Substitutions in a minibinder against a Bacteroidota anti-sigma factor antagonist

The target was an anti-sigma factor antagonist from Bacteroidota, modelled with this sequence: MINIENIDKVDIITFSIDKINALITDDIRSEISKLFENANRKVVIDLKGVQYIDSSGFGCFLSIMKAARNNYGTLKFTSPEPSVMEVFKTLHLNTVFEIYDDRDECVRSMM

The starting binder was an 88-residue helical miniprotein: SGEYPGAAARKAELQRALDTGVGLEQQLEEIWEEFNELFAKYLAVKAMRDAGQDTPRVQRMLRDLISLIRRLVAMIIEAFRKIWEANN

Computed backbone of the complex, before any changes:
Amino acid sequence: MINIENIDKVDIITFSIDKINALITDDIRSEISKLFENANRKVVIDLKGVQYIDSSGFGCFLSIMKAARNNYGTLKFTSPEPSVMEVFKTLHLNTVFEIYDDRDECVRSMM
Amino acid sequence: SGEYPGAAARKAELQRALDTGVGLEQQLEEIWEEFNELFAKYLAVKAMRDAGQDTPRVQRMLRDLISLIRRLVAMIIEAFRKIWEANN
């Protein structure tokens, strides 16, 4: 399950689950990609509490990023747990996804 | 083992699509599908190592998968950079 909060025209996505896998990725993709149906949307995905992301989860995020770029939107990530950050860094995914350690810093970068 | 066998061919195909503007979306989609397949394999092999199956074969598989995935990531970044430059 995800929660969406809008602060100063930035949509902040938080997760109430600790694993992002094929069980939920279709729902996540659909809900978040809809935000980018309007142009110039700003979305932050807050990964706090997410301990595991499998290939379907990363593929989901790539799909959302593509949707964002197609409609001049902005997608950023924040607060990944150490286990997830390790995978990002090992595979150089932190060069594909814009990732912040601090959520407030991430949100300020959108303004 | 060494280089990803099709890496040079994949890069050439992507570069041709970037240069001509033809088939770029198809090339990016193929690269993303390939990335997803390799990433799933990487996670599976990493789980084997983390569970104590840290054999020389597992170590080689991880090293090869990491190298392949990093090359695909670099191709994705280059494509996004060029698309951004073309749109601006």
């Amino acid at each position: 399950m995800i929660n969406i909060e809008n602060i100063d025209k930035v949509d902040i996505i938080t997760f109430s689950i600790d694993k992002i896998n094929a069980l939920i990725t279709d729902d996540i993709r659909s809900e978040i990609s809809k935000l980018f149906e309007n142009a110039n949307r700003k979305v932050v995905i807050d990964l706090k509490g997410v301990q595991y992301i499998d290939s379907s989860g990363f593929g989901c995020f790539l799909s959302i990023m593509k949707a964002a770029r197609n409609n001049y939107g902005t997608l950023k990530f924040t607060s990944p747990e150490p286990s997830v950050m390790e995978v990002f860094k090992t595979l150089h995914l932190n060069t594909v996804f814009e990732i912040y350690d601090d959520r407030d810093e991430c949100v300020r970068s959108m303004m | 083992s060494g280089e990803y066998p099709g890496a040079a061919a994949r890069k050439a195909e992507l570069q041709r699509a970037l240069d001509t503007g033809v088939g770029l979306e198809q090339q990016l989609e193929e690269i993303w599908e390939e990335f997803n397949e390799l990433f799933a394999k990487y996670l599976a092999v990493k789980a084997m190592r983390d569970a104590g199956q840290d054999t020389p074969r597992v170590q080689r598989m991880l090293r090869d998968l990491i190298s392949l995935i990093r090359r695909l990531v670099a191709m994705i970044i280059e494509a996004f950079r060029k698309i951004w430059e073309a749109n601006n």

The site was largely helical. Its hydrophobic surface included target Phe58, Leu62, Met65, Val87, Leu91, Leu93 and Val96, accompanied by polar and charged residues such as Asp54, Ser55, Lys66, Arg69, Glu86, Thr90 and His92. From the binder's second helix, Trp32, Phe35, Phe39 and Tyr42 met the hydrophobic surface, while Glu25 and Glu29 formed salt bridges with target Lys66. Its third helix contributed Ile66, Ile69, Arg70, Val73, Ile77 and Phe80.

All structures and outcomes here were computed, by predicting each complex and scoring its interface, and none was measured. Each mutant was made from the running best and compared with it, beginning with the starting binder.

The mutant p.Asn36Asp was about level with the start by the score and was not kept. Binder Asn36, in the second helix, had only grazed target Ser55 and Gly59, and the aspartate grazed Ser55 alone. Exchanging an amide for a similarly sized carboxylate probably mattered little because neither was closely engaged.

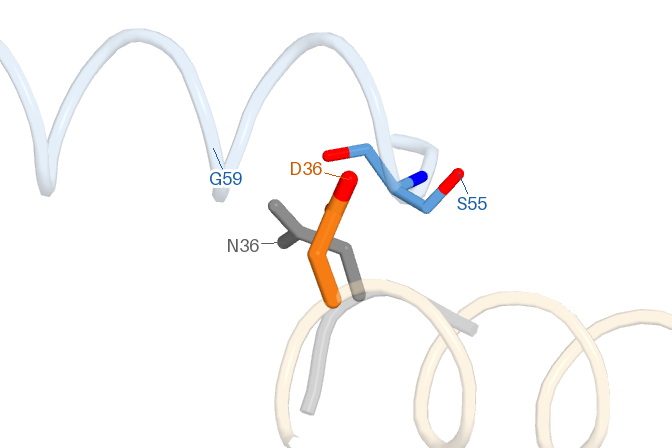
The p.Asn36Asp substitution, with the old side chain in gray, the new one in orange, and target Ser55 and Gly59 in blue. Each close-up shows one of several predicted models, with close polar atoms joined by dashes; some don't hold up in repeat predictions, and the text doesn't count them.

The substitution p.Arg70Thr was strongly disfavored by the calculation. From the binder's third helix, Arg70 had hydrogen-bonded to the backbone of target Thr90 and to His92, while lying against Leu91 and His92. Threonine retained only the packing against His92. Arginine carries hydrogen-bond donors at the end of a long chain, and the short, branched threonine presumably lacked the reach to replace it.

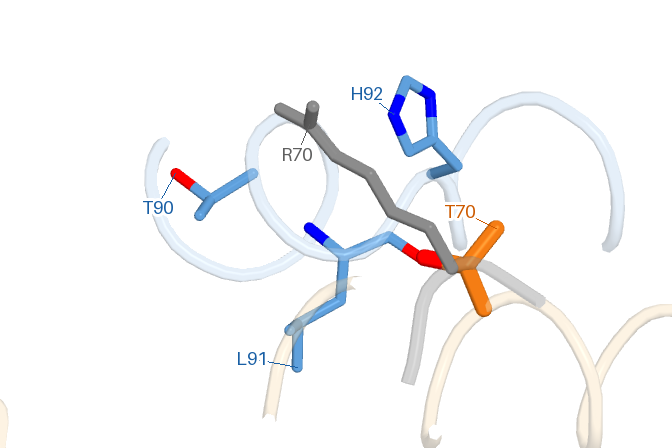
Binder p.Arg70Thr beside target Thr90, Leu91 and His92.

At the neighboring position, p.Ile69Trp was far inferior by the score. Binder Ile69 had rested against target Leu91. The mutant's placement on the target could not be predicted reliably, so there were no new contacts to compare. One plausible reading is that the bulky indole did not fit the space occupied by isoleucine.

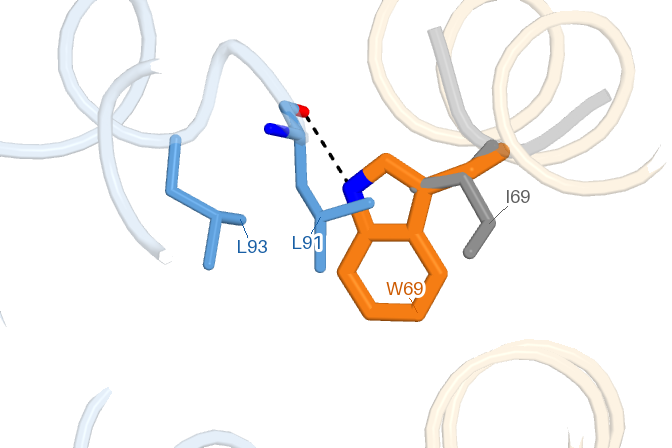
Binder p.Ile69Trp with target Leu91 and Leu93.

The calculation favored p.Trp32Val, which became the running best. Both tryptophan and valine at this second-helix position of the binder packed against target Leu62. A small aliphatic side chain was thus enough to maintain the contact. It may have been easier to accommodate, although the contacts alone did not explain the gain.

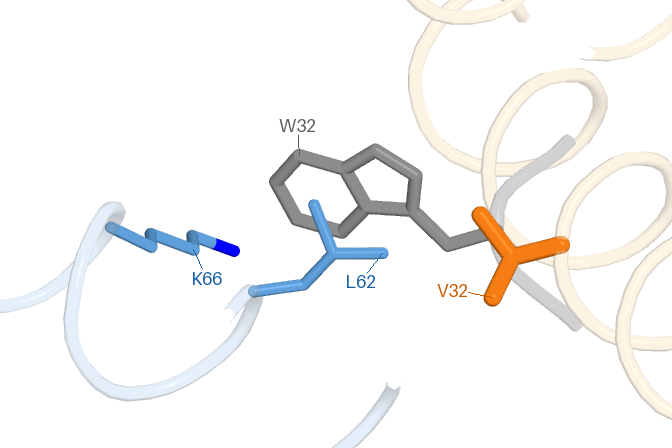
Binder p.Trp32Val near target Leu62 and Lys66.

With Val32 in place, p.Val73Leu was inferior by the score and was set aside. Binder Val73, in the third helix, had touched target His92, whereas leucine met Leu93 and Val96. Elsewhere, the salt bridge between binder Glu25 and target Lys66 disappeared. The new hydrophobic contacts may have come with a shift in the binder's seating that cost more than they supplied.

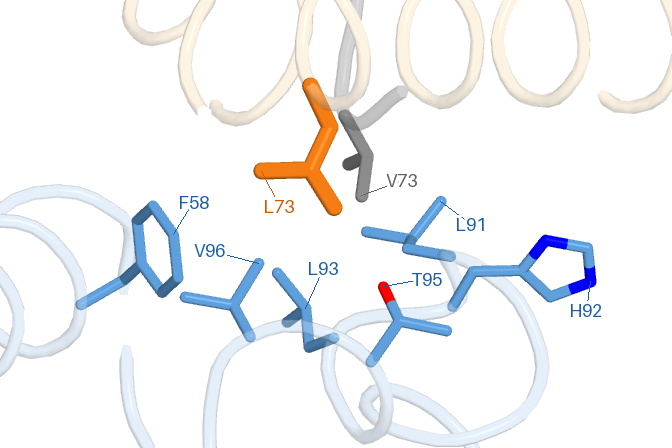
Binder p.Val73Leu among target residues including His92, Leu93 and Val96.

The double mutant p.Asn36Lys/p.Arg71Gln was superior by the score, and both substitutions were carried forward. In the running best, binder Asn36 had lain against target Ser55, and lysine lay against Gly59 instead. Glycine leaves an open patch on a helix, which lysine's long methylene chain can cover. Binder position 71, in the third helix, had no consistent target contact as either arginine or glutamine. The visible change was therefore at position 36, but neither substitution was tested alone, and the gain belonged to the pair.

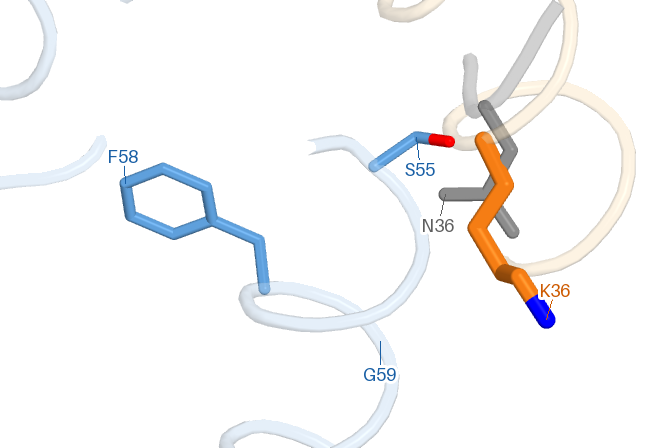
Binder p.Asn36Lys alongside target Ser55, Phe58 and Gly59.

The calculation was essentially indifferent to p.Phe35Ala, so the running best stood. Binder Phe35 had reached from the second helix to target Phe58, Leu62 and Leu93. Alanine kept only Phe58, while binder Lys36 gained a contact with that same ring. This may have partly compensated, and the aromatic side chain at position 35 appeared dispensable in this background.

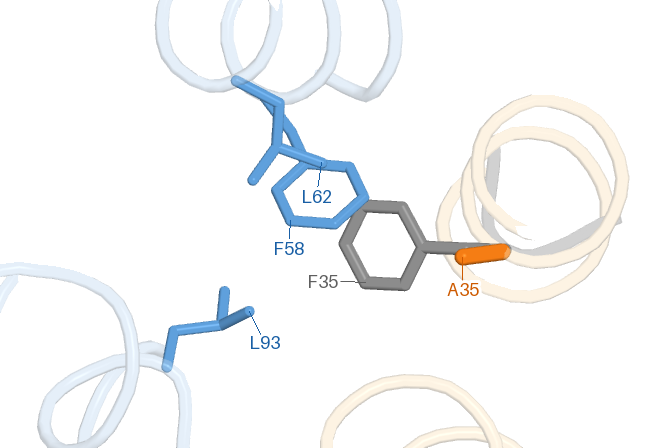
Binder p.Phe35Ala facing target Phe58, Leu62 and Leu93.

The mutant p.Tyr42Phe scored about the same as the running best and was not adopted. With or without its hydroxyl, this ring on the binder's second helix sat against target Leu91, suggesting that the ring supplied the useful contact. The salt bridge from binder Glu29 to target Lys66 was lost without an evident net penalty.

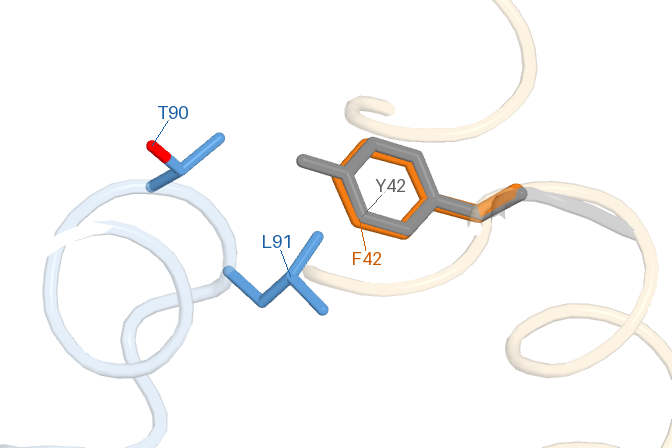
Binder p.Tyr42Phe next to target Thr90 and Leu91.

The substitution p.Phe39Leu was favored by the calculation and joined the running best. Binder Phe39, in the second helix, had spread across target Asp54, Ser55, Phe58, Val87 and Leu91. Leucine touched only Ser55 and Phe58, but farther along the helix binder Lys46 formed a new salt bridge with target Glu86. The smaller hydrophobic residue may have let the helix settle where those opposite charges could pair.

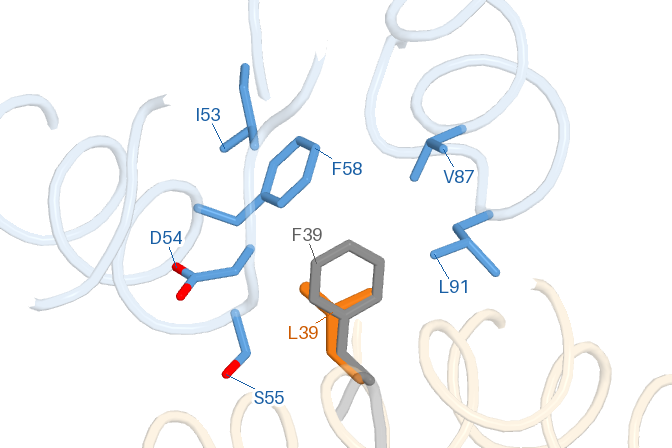
Binder p.Phe39Leu with target Ile53, Asp54, Ser55, Phe58, Val87 and Leu91.

The combination p.Phe35Trp/p.Val73Met made no appreciable difference to the score and was not retained. Binder Phe35 had contacted target Leu62 and Leu93 in this background, and tryptophan contacted Phe58 and Leu62. Binder Val73 had only skimmed the target, whereas the longer methionine reached Leu62, Leu93 and Val96. Binder Phe80 also gained target Leu62, and binder Trp84 hydrogen-bonded to the backbone of target Arg69. However, binder Ile77 and Asn88 lost their packing against target Thr95 and Tyr72, respectively. The gains and losses apparently balanced.

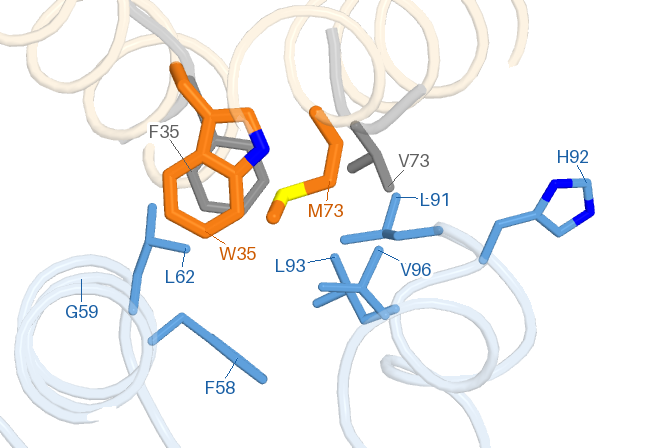
Binder p.Phe35Trp/p.Val73Met amid target residues including Phe58, Leu62, Leu93 and Val96.

By the score, p.Phe35Tyr was far inferior to the running best. Tyrosine met target Leu62 and Leu93 as phenylalanine had, but binder Val32 lost contact with Leu62. Alanine and tryptophan had been tolerated here, albeit in other backgrounds, so size alone was an unlikely cause. Placing a hydroxyl among leucines, whose side chains cannot hydrogen-bond to it, may have been costly.

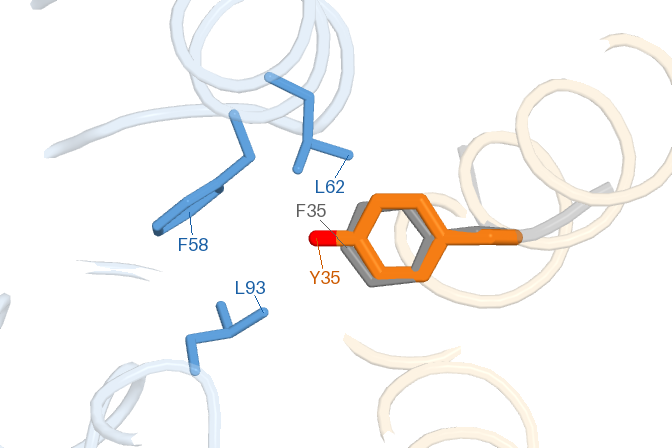
Binder p.Phe35Tyr beside target Phe58, Leu62 and Leu93.

The calculation disfavored p.Arg70Lys/p.Arg81Pro. Lysine preserved the positive charge at binder position 70 and still touched target His92, but lost the hydrogen bonds to Thr90 and His92 and the packing against Leu91. Binder position 81 only brushed target Arg69 before and after, although proline could have strained the third helix. Nearby, binder Trp84 gained contact with target Arg69, and binder Asn88 lost its hydrogen bond and packing with target Tyr72. Either substitution, or both, could have caused the decline.

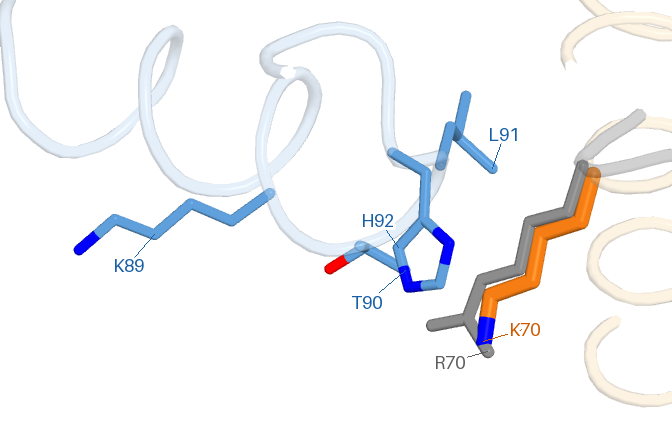
Binder p.Arg70Lys with target Lys89, Thr90, Leu91 and His92.

The single substitution p.Arg70Met was also inferior by the score, and arginine stayed. Methionine preserved the packing against target Leu91 and His92 but made neither hydrogen bond. New contacts from binder Leu28 to target Lys66 and from binder Lys46 to target Glu86 did not rescue it. Taken together, the variants at position 70 suggested that neither length nor charge could stand in for arginine's hydrogen bonding.

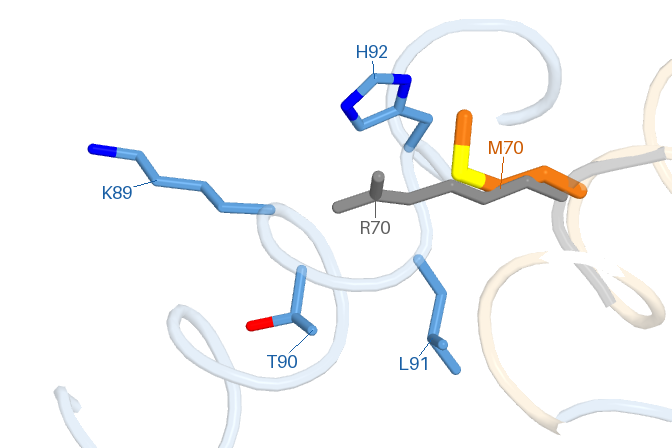
Binder p.Arg70Met near target Lys89, Thr90, Leu91 and His92.

The mutant p.Lys11Val was superior by the score and became the running best. Position 11 lay in the binder's first helix, where neither residue made a lasting contact with the target. Binder Leu28 did gain packing against target Lys66. An indirect effect on the arrangement of the helices was possible, but the contacts did not establish a cause.

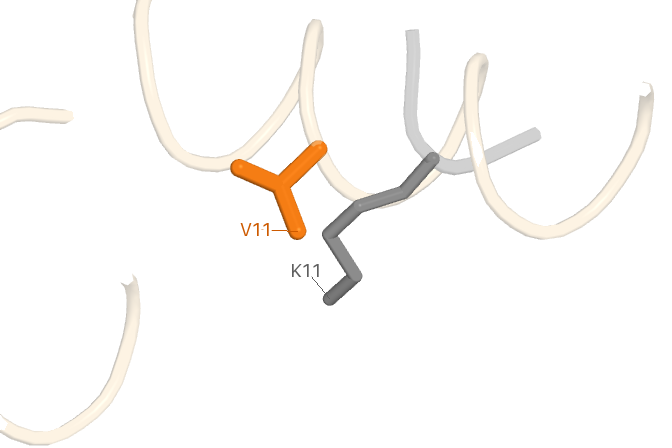
Binder p.Lys11Val, with no target residue near enough to be drawn.

The pair p.Tyr42Arg/p.Phe80His was disfavored by the calculation and dropped. Binder Tyr42 had packed against target Leu91, whereas arginine made only glancing contact with Val87, Thr90 and Leu91. Histidine at binder position 80 kept phenylalanine's contacts with target Met65, Lys66 and Arg69, and a hydrogen bond to Arg69 was present in both cases. Binder Leu39 gained target Leu91, but binder Ile66 lost it. The contact of binder Leu28 with target Lys66 and the salt bridge of binder Lys46 with target Glu86 also vanished. Poorer hydrophobic cover of Leu91 may have contributed, though the two substitutions could not be judged separately.

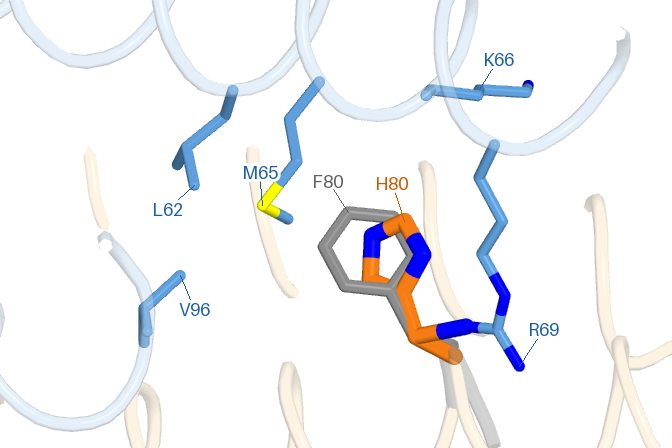
Binder p.Phe80His among target Leu62, Met65, Lys66, Arg69 and Val96.

The substitution p.Arg49Ile left the score about where it was and was not kept. Binder Arg49, in the second helix, had been in marginal contact with target Glu86, and isoleucine had no persistent target partner. Binder Trp84 gained a contact with target Tyr72. The charge at position 49 seemed too peripheral to matter much.

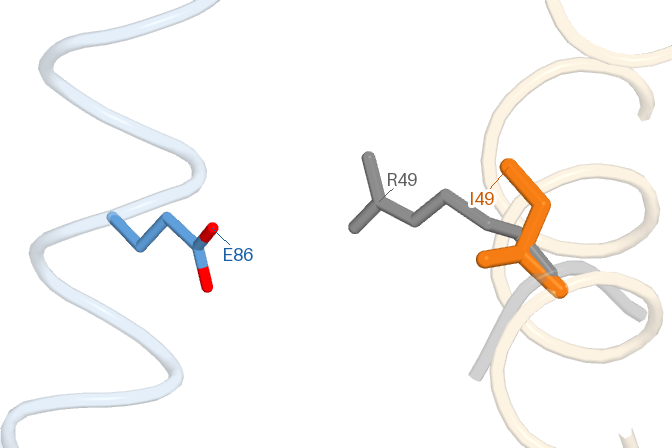
Binder p.Arg49Ile with target Glu86.

The best design overall carried p.Lys11Val/p.Trp32Val/p.Asn36Lys/p.Phe39Leu/p.Arg71Gln. It was far superior to the start by the score, and its interface was predicted with confidence.

Its sequence was: SGEYPGAAARVAELQRALDTGVGLEQQLEEIVEEFKELLAKYLAVKAMRDAGQDTPRVQRMLRDLISLIRQLVAMIIEAFRKIWEANN

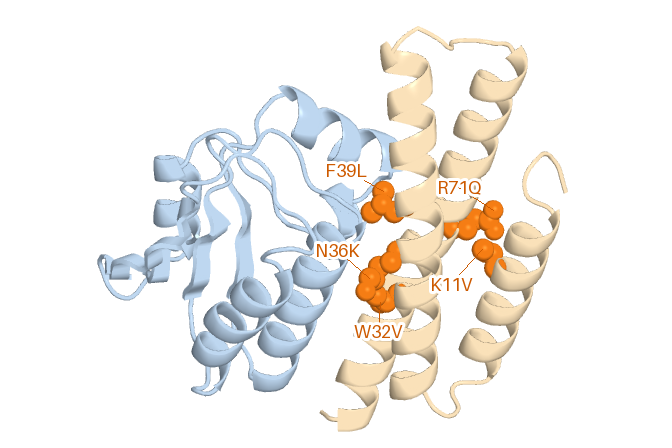
The whole final complex, with the target in pale blue, the binder in pale orange, and side chains that differ from the start as orange spheres.

Against this target, the predictions favored a hydrophobic face on two helices, supported by specific polar contacts. The clearest preference was for arginine at binder position 70, hydrogen-bonded to the target Thr90 backbone and to His92. Nearby, binder Tyr42, Ile66 and Ile69 covered target Leu91, with phenylalanine serving about as well at position 42. Moderately sized aliphatic residues were preferred to large aromatics at binder positions 32 and 39, with valine against target Leu62 and leucine against Ser55 and Phe58. Binder Phe35, Val73, Ile76 and Ile77 extended the nonpolar cover across target Phe58, Leu62, Leu93 and Val96, and binder Phe80 lay against target Met65, Lys66 and Arg69.

The favored design also matched charges, pairing binder Glu25 with target Lys66 and binder Lys46 with target Glu86. Binder Lys36, over target Gly59, was favored in combination with Gln71, and Val11 was favored without direct contact. The predictions argued against replacing binder Arg70, and against tryptophan at position 69, tyrosine at 35, leucine at 73, or arginine at 42 together with histidine at 80.